User: What surface does this binder cover? The target is the DH domain of Son of sevenless homolog from Caenorhabditis elegans.

Target sequence: TYESVAVDFLRDERRFIRELNRINVFRRRIESVAATDVDKQIVCNLFGNLTEIHDLALKIERTLEDAIELSDTQCIGMGIWEHGEAYEFDTYTFYIRRDGGEMNETRHATYVINDNIKALLESERFASLFQSGEHYLGSSLDGQSFRLAVQYVLPQLLHIPIFHIYQYHEYITRLHQLSSSEEDRRDLNDCRSAFERVVGCVSDM

Starting minibinder, 78 residues: SRRALEKLLRRSRQILRGHKQFVNIFKTAIAKVEALKAKFGEGDYDAVLDDMNDHLAYKEEDVADPADLVAEIEAELA

Here is the predicted structure of the unmutated complex.
């Protein structure tokens, strides 16, 4: 039903916010030792405009919470389209493009992420991150375990926002199929068109 | 209409491929860490692998909805 899809959408958005918070744990740690312009550029290349994506996710969570509280009203389309009218989903295009390359591509973003992870791991200035007994995920691990997390976990987490726009498209498509409100369907179509523009920038295959 | 369904199918297949690509990124990374564990045996690989496998499970769950949508559209067009 429309309502069950709406609840699933909210649940998945909350999970996405938790994932973004997790990426921010890495970001704060890495930023704390970035002293030179070169170090700061590595951080910028790696994390991009993640803060803008995080802020938007919080807005969408609130929009979904409000819409679900009005349970007899199919109004998710209007709530989400307000963000589309403000061009807020362009934050995803910026995140995917990173250093201002050509059309957005998942392969390009992967290359930029991996290249900057390599630069981070090879920098003597960031080496201090890996010598403390800092905990990853709440377990007592040595600095080598944090190095493995930066090397193998962080790059995967940084891909999550690239693909999250696909989940928005899927939820909007399902809600459109299930909505009995002409106004809601119209707003959902406008949302889907906005998401398709971002998805089109990601997909060039 | 048939034309609208064909357009939606093309986009839905693209999205499904994107989700599958993302799953494969995680699987490739897990395989690399497993190879390190097998070769050296020492270190805290298990904690990292547990975390990576938890994320893989989550991302595999994300494939289900797009896969179902593609199947539904294919059935409608058959």
């Amino acid at each position: 039903t429309y309502e069950s899809v709406a609840v699933d959408f909210l649940r998945d958005e909350r999970r996405f916010i938790r994932e973004l918070n997790r990426i921010n744990v890495f970001r704060r740690r890495i930023e704390s030792v970035a002293a030179t312009d070169v170090d700061k550029q590595i951080v910028c290349n790696l994390f991009g405009n993640l803060t803008e994506i995080h802020d938007l996710a919080l807005k969408i969570e609130r929009t979904l919470e409000d819409a679900i509280e009005l349970s007899d009203t199919q109004c998710i389309g209007m709530g989400i389209w307000e963000h589309g009218e403000a061009y807020e989903f362009d934050t995803y295009t910026f995140y995917i493009r990173r250093d201002g390359g050509e059309m957005n591509e998942t392969r390009h973003a992967t290359y930029v992420i991996n290249d900057n992870i390599k630069a981070l791991l090879e920098s003597e200035r960031f080496a201090s991150l890996f010598q403390s007994g800092e905990h990853y995920l709440g377990s007592s691990l040595d600095g080598q375990s944090f190095r493995l997390a930066v090397q193998y976990v962080l790059p995967q987490l940084l891909h999550i926002p690239i693909f999250h726009i696909y989940q928005y498209h899927e939820y909007i498509t399902r809600l459109h199929q299930l909505s009995s409100s002409e106004e809601d369907r119209r707003d959902l179509n406008d949302c889907r068109s906005a998401f398709e523009r971002v998805v089109g920038c990601v997909s060039d295959m | 209409s048939r034309r609208a369904l064909e357009k939606l199918l093309r986009r839905s297949r693209q999205i499904l491929r994107g989700h599958k690509q993302f799953v494969n990124i995680f699987k490739t990374a897990i395989a690399k860490v497993e190879a390190l564990k097998a070769k050296f045996g020492e270190g805290d690989y298990d904690a990292v692998l547990d975390d990576m496998n938890d994320h893989l499970a989550y991302k595999e769950e994300d494939v289900a909805d797009p896969a179902d949508l593609v199947a539904e559209i294919e059935a409608e067009l058959a």

Expert: It lays two helices across a largely helical surface, where hydrophobic target residues such as Y152, I160 and F163 are accompanied by charged ones such as R15, R22 and R174. Every structure and outcome here is computed, and none reflects a measured affinity.

User: Each round edits the working design, the best binder so far. Is P66->A bad news for binding?

Expert: No, it's predicted to be good news. In the binder's second helix, P66 rests against target E170, which alanine only grazes. Hydrogen bonds appear elsewhere, from binder H55 to target E19 and from the binder's D65 backbone to target R174. Proline disrupts helices, so alanine may let this one settle better. The edit is kept.

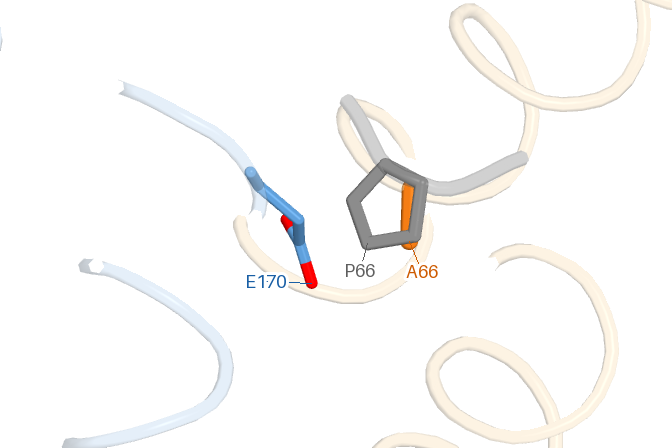
P66->A beside target E170, with the old side chain gray, the new one orange and target residues blue. Only one of the repeated predictions is pictured each time, with dashes for its possible hydrogen bonds; only those that persist from model to model count as bonds in the text.

User: Is binding enhanced by D44->V?

Expert: No, predicted binding is greatly diminished. Binder D44 lies in a loop against target S145, near the like charge of target D142. Valine removes that repulsion, yet the variant has no reliable placement. Perhaps the loop needs aspartate's polarity or shape. D44 stays.

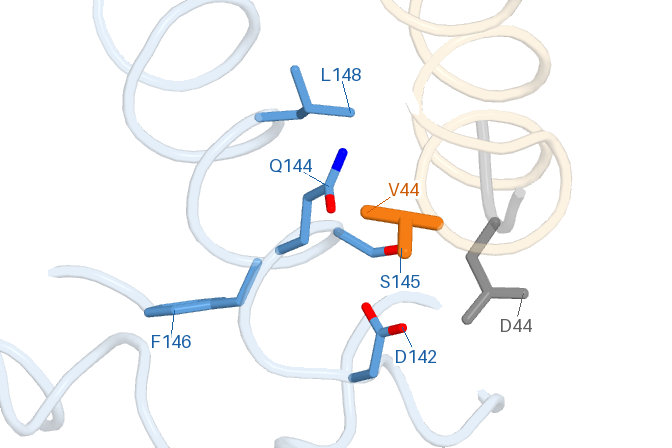
D44->V laid onto the earlier design's pose, near target D142 and S145.

User: What does A66->L do to binding?

Expert: It sharply weakens modelled binding. Binder A66 just brushes target E170, and with leucine no dependable complex emerges. Both residues suit helices, so leucine's bulk is the likelier problem. A66 stays.

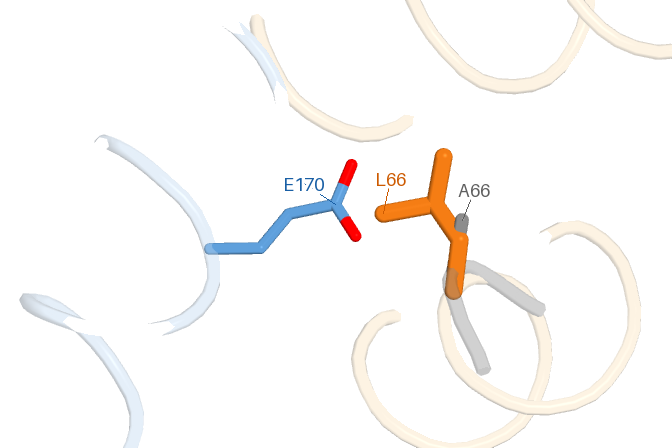
A66->L laid onto the earlier design's pose, beside target E170.

User: Assess whether L36->F damages binding.

Expert: It does; predicted binding suffers badly. L36, in the binder's first helix, nestles against target Y152, while the variant's position is uncertain. A rigid, larger ring may not fit where leucine does, although both are hydrophobic. The edit is dropped.

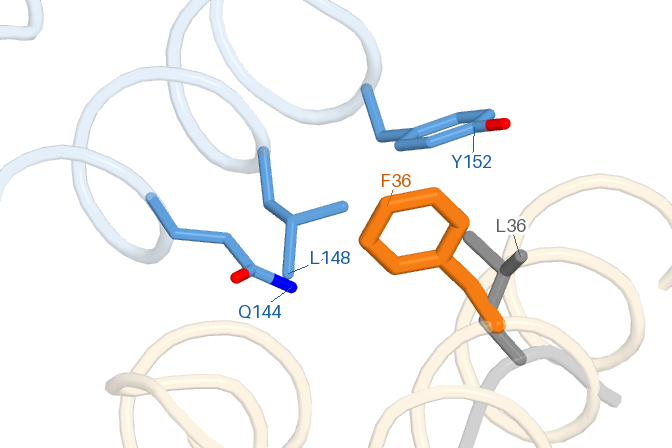
L36->F laid onto the earlier design's pose, near target Q144, L148 and Y152.

User: Predict the direction in which V33->Y shifts affinity.

Expert: Downward; expected affinity drops steeply. Binder V33 also meets target Y152, one helical turn from binder L36. Tyrosine leaves the docking unresolved, suggesting little room for a large side chain. V33 stays.

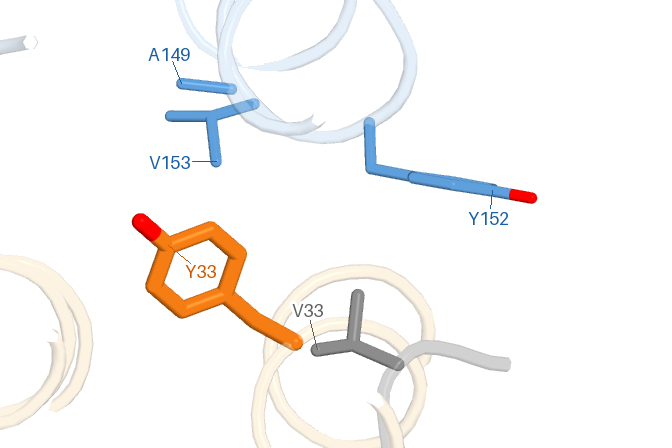
V33->Y with target A149, Y152 and V153.

User: If K32->F were built, would it beat the working design?

Expert: Probably not; it is predicted to fall far short. Binder K32 lies against that same target Y152. Phenylalanine could in principle stack on tyrosine, but no convincing arrangement results. Added bulk or lost charge could be responsible. The edit is dropped.

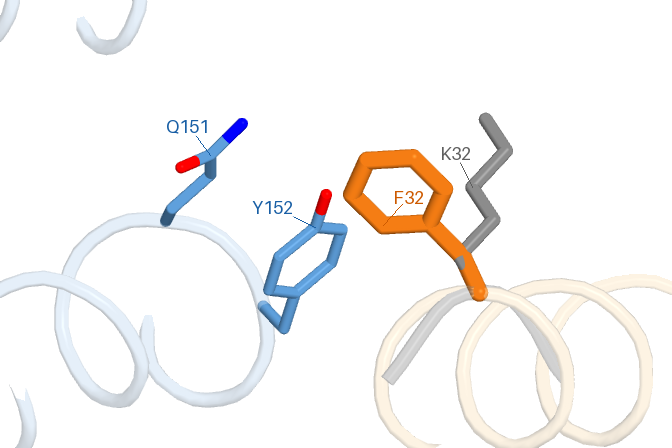
K32->F laid onto the earlier design's pose, near target Q151 and Y152.

User: Is Y58->R bad news for binding?

Expert: Yes, very bad news in the prediction. On the binder's second helix, Y58 leans on target R15. Arginine would replace that ring with a like charge, which may explain why the variant cannot be placed with confidence. Y58 stays.

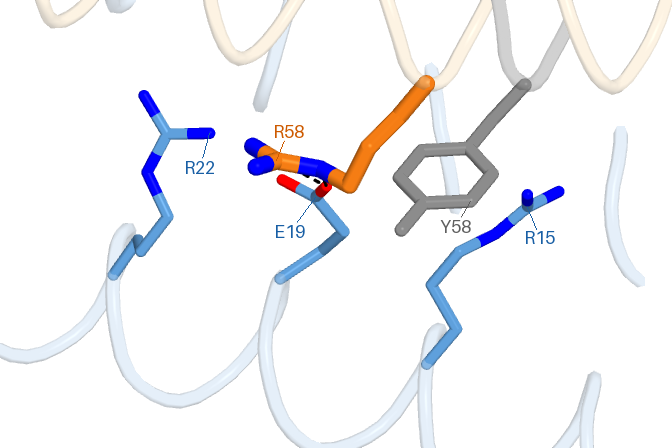
Y58->R with target R15, E19 and R22.

User: Is binding enhanced by D62->K?

Expert: Yes, predicted binding is greatly enhanced. D62, on the binder's second helix, pairs with target R15 and hydrogen-bonds to target Q167, but sits near the negative target D12. Lysine forms a salt bridge with that aspartate and lies along target Q167, though it approaches the positive target R11.

Binder D54 now pairs with target R15, and binder Y58 gains packing and a hydrogen bond with target D12. Binder D44 loses its proximity to target D142, and the binder's D65 backbone loses its bond to target R174. Turning repulsion into attraction at target D12 plausibly drives the gain. The edit is kept.

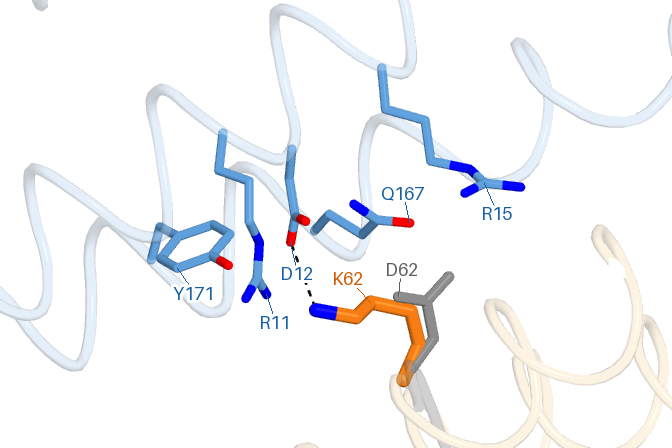
D62->K with target R11, D12, R15 and Q167.

User: What does the binder edit R11->V do to binding?

Expert: Nothing notable; computed binding holds steady. This first-helix arginine touches target H169, E196 and V199, forming a salt bridge with the glutamate. Valine still touches the first two. Binder K7 takes over the bridge and binder Q14 gains hydrogen bonds to the target backbone, which may compensate. The working design keeps R11.

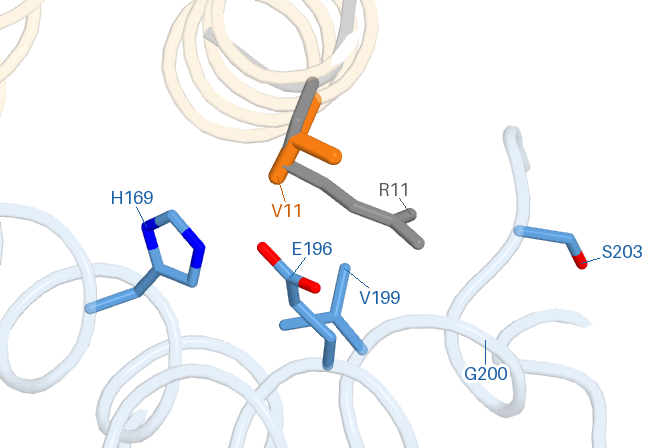
R11->V with target H169, E196 and V199.

User: Assess whether F26->I damages binding.

Expert: It doesn't; predicted binding improves. F26, in the binder's first helix, presses on target Q156, which isoleucine scarcely reaches. Binder H55 gives up hydrogen bonds to target E19 and R22 and settles against target Q156 and I160. The smaller side chain may make room for that rearrangement. The edit is kept.

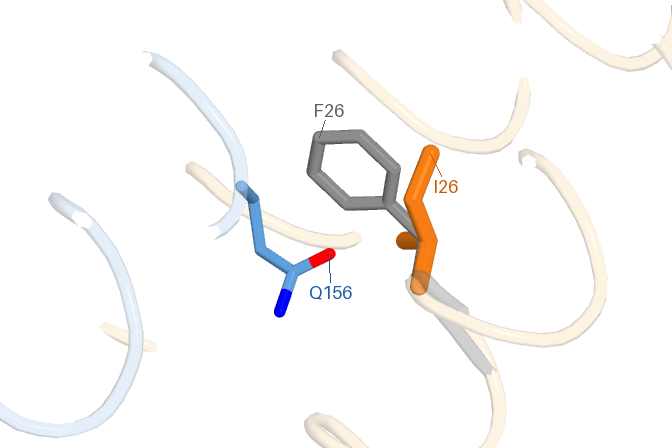
F26->I beside target Q156.

User: Which way does K32->I shift affinity?

Expert: Downward; expected affinity drops. Both side chains contact target Y152, and the binder's D65 backbone even regains its bond to target R174, so the contacts don't explain the loss. With phenylalanine also faring poorly, lysine's charge or flexibility may matter. K32 stays.

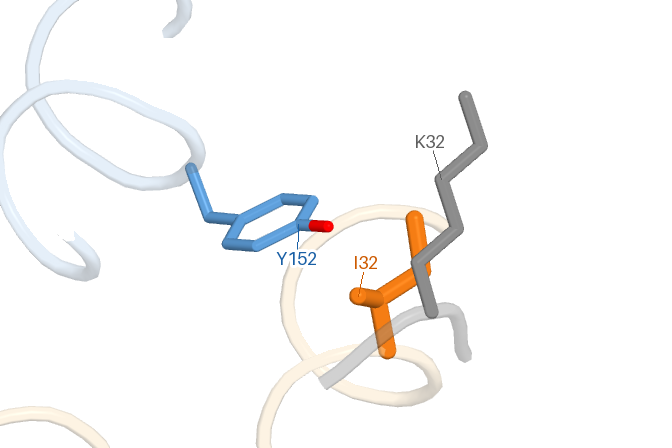
K32->I beside target Y152.

User: With I26 now in the binder, would R11->V beat the working design?

Expert: Probably not; they're predicted to be even. Valine again retains contact with target H169 and E196, while binder K7 supplies the lost salt bridge. Binder L69 slips away from target E170. The edit is not kept.

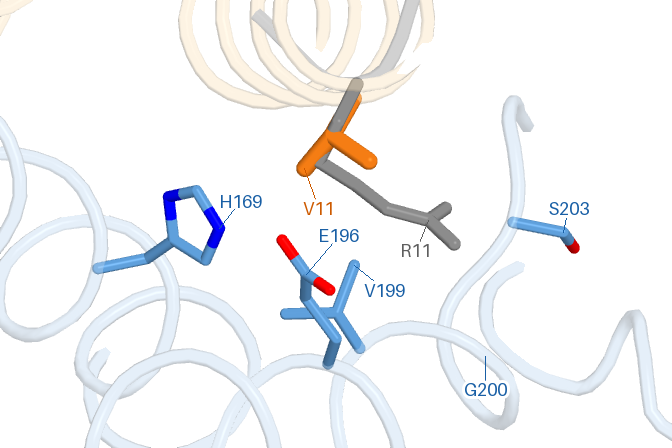
R11->V near target H169, E196 and V199.

User: Is D65->Q bad news for binding?

Expert: No, neither good nor bad, as modelled. D65, on the binder's second helix, only skims target R174, and glutamine skims target E170 as well. Binder L69 loses its contact with target E170. The edited side chain seems too peripheral to matter much. D65 stays.

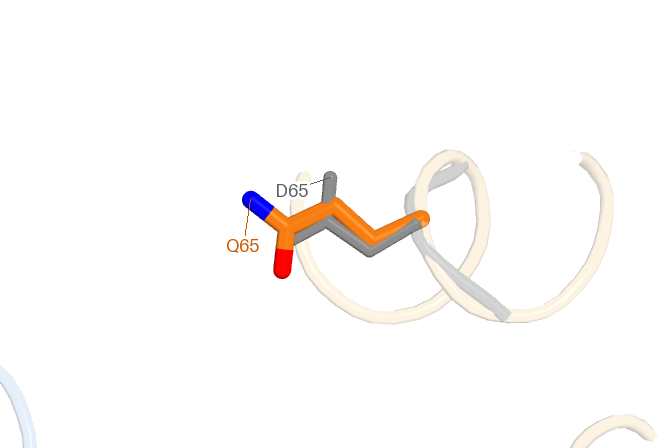
D65->Q, with no target residue close enough to draw.

User: Is binding enhanced by D68->K?

Expert: No, predicted binding is essentially unaltered. Either side chain at this second-helix position hardly reaches target R174, probably too little contact for charge reversal to count. Binder L69 again parts from target E170. D68 stays.

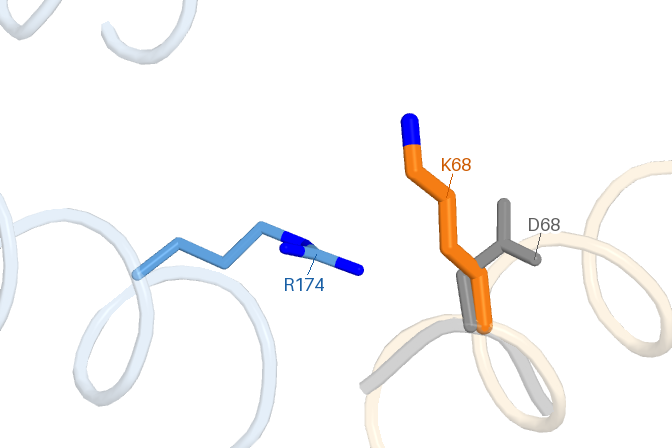
D68->K beside target R174.

User: What does L8->G do to binding?

Expert: It weakens computed binding. L8, early in the binder's first helix, fits against target T173 and R192, whereas glycine makes no lasting contact. Lost packing and a floppier helix likely outweigh a new hydrogen bond from the binder's D44 backbone to target S145. L8 stays.

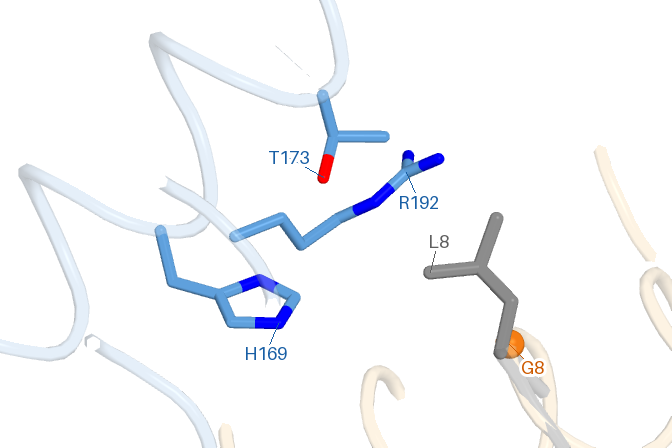
L8->G with target H169, T173 and R192.

User: Assess whether H19->R damages binding.

Expert: It does; predicted binding suffers severely. H19, in the binder's first helix, hydrogen-bonds to target E170, and arginine makes that a salt bridge. However, binder H55 leaves target Q156, and binder Y58 and K59 lose hydrogen bonds to target Q167. The longer side chain may gain its bridge by unsettling the neighbouring helix. H19 stays.

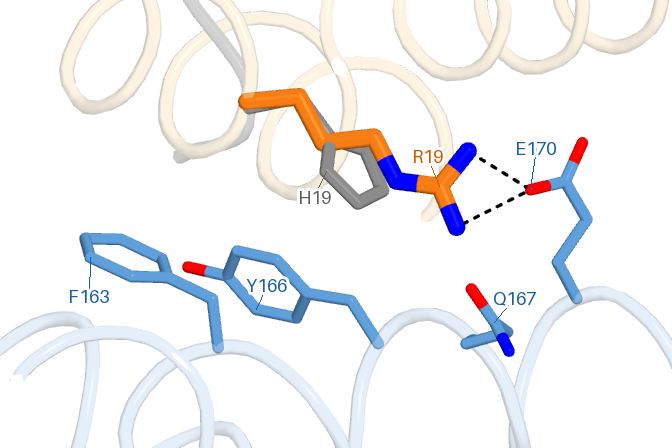
H19->R with target F163, Y166, Q167 and E170.

User: Predict how K27->R shifts affinity.

Expert: In neither direction; expected affinity is unchanged. Neither residue at this first-helix position consistently reaches the target, and the charge is conserved. K27 stays.

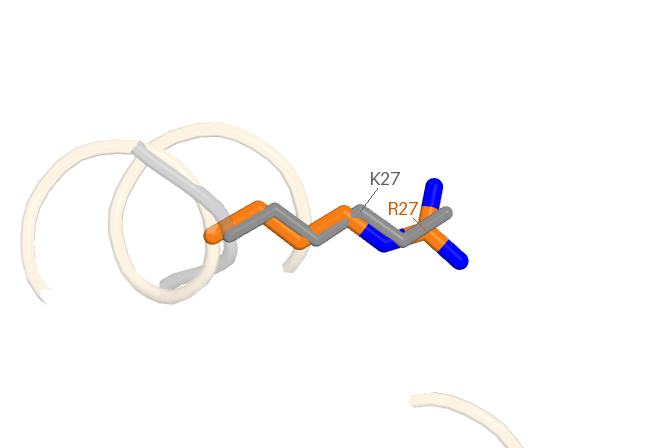
K27->R, with no target residue close enough to draw.

User: Which design comes out best overall?

Expert: The one carrying P66->A, D62->K and F26->I. Its interface is confidently modelled, and its predicted binding is far better than that of the starting design.

Its sequence: SRRALEKLLRRSRQILRGHKQFVNIIKTAIAKVEALKAKFGEGDYDAVLDDMNDHLAYKEEKVADAADLVAEIEAELA

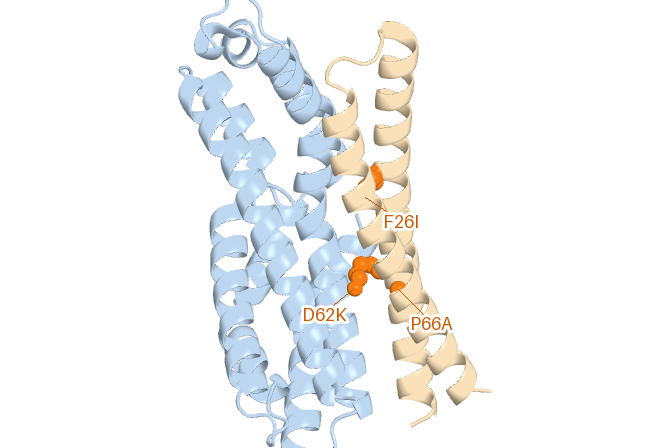
The final complex, with the target pale blue, the binder pale orange and side chains that differ from the start as orange spheres.

User: What does this target want from a binder?

Expert: On the binder's first helix, the predictions favor leucine at 8 for packing, histidine over arginine at 19, and isoleucine over phenylalanine at 26. Around target Y152, they favor flexible, charged K32 and aliphatic V33 and L36 on the binder. Binder I15, F22 and M52 also supply hydrophobic contacts, though no round tests them.

On the second helix, they favor a positive charge at 62 facing target D12, tyrosine at 58 against target R15, and small, helix-friendly alanine at 66. Acidic binder residues D51, D54 and E72 pair with target arginines. Binder positions 11, 27, 65 and 68 tolerate the edits tried.

The predictions argue against giving the binder aromatic rings at 32, 33 or 36, glycine at 8, valine at 44, leucine at 66, or arginine at 19 or 58. They favor a new salt bridge where the surrounding interface can accommodate it.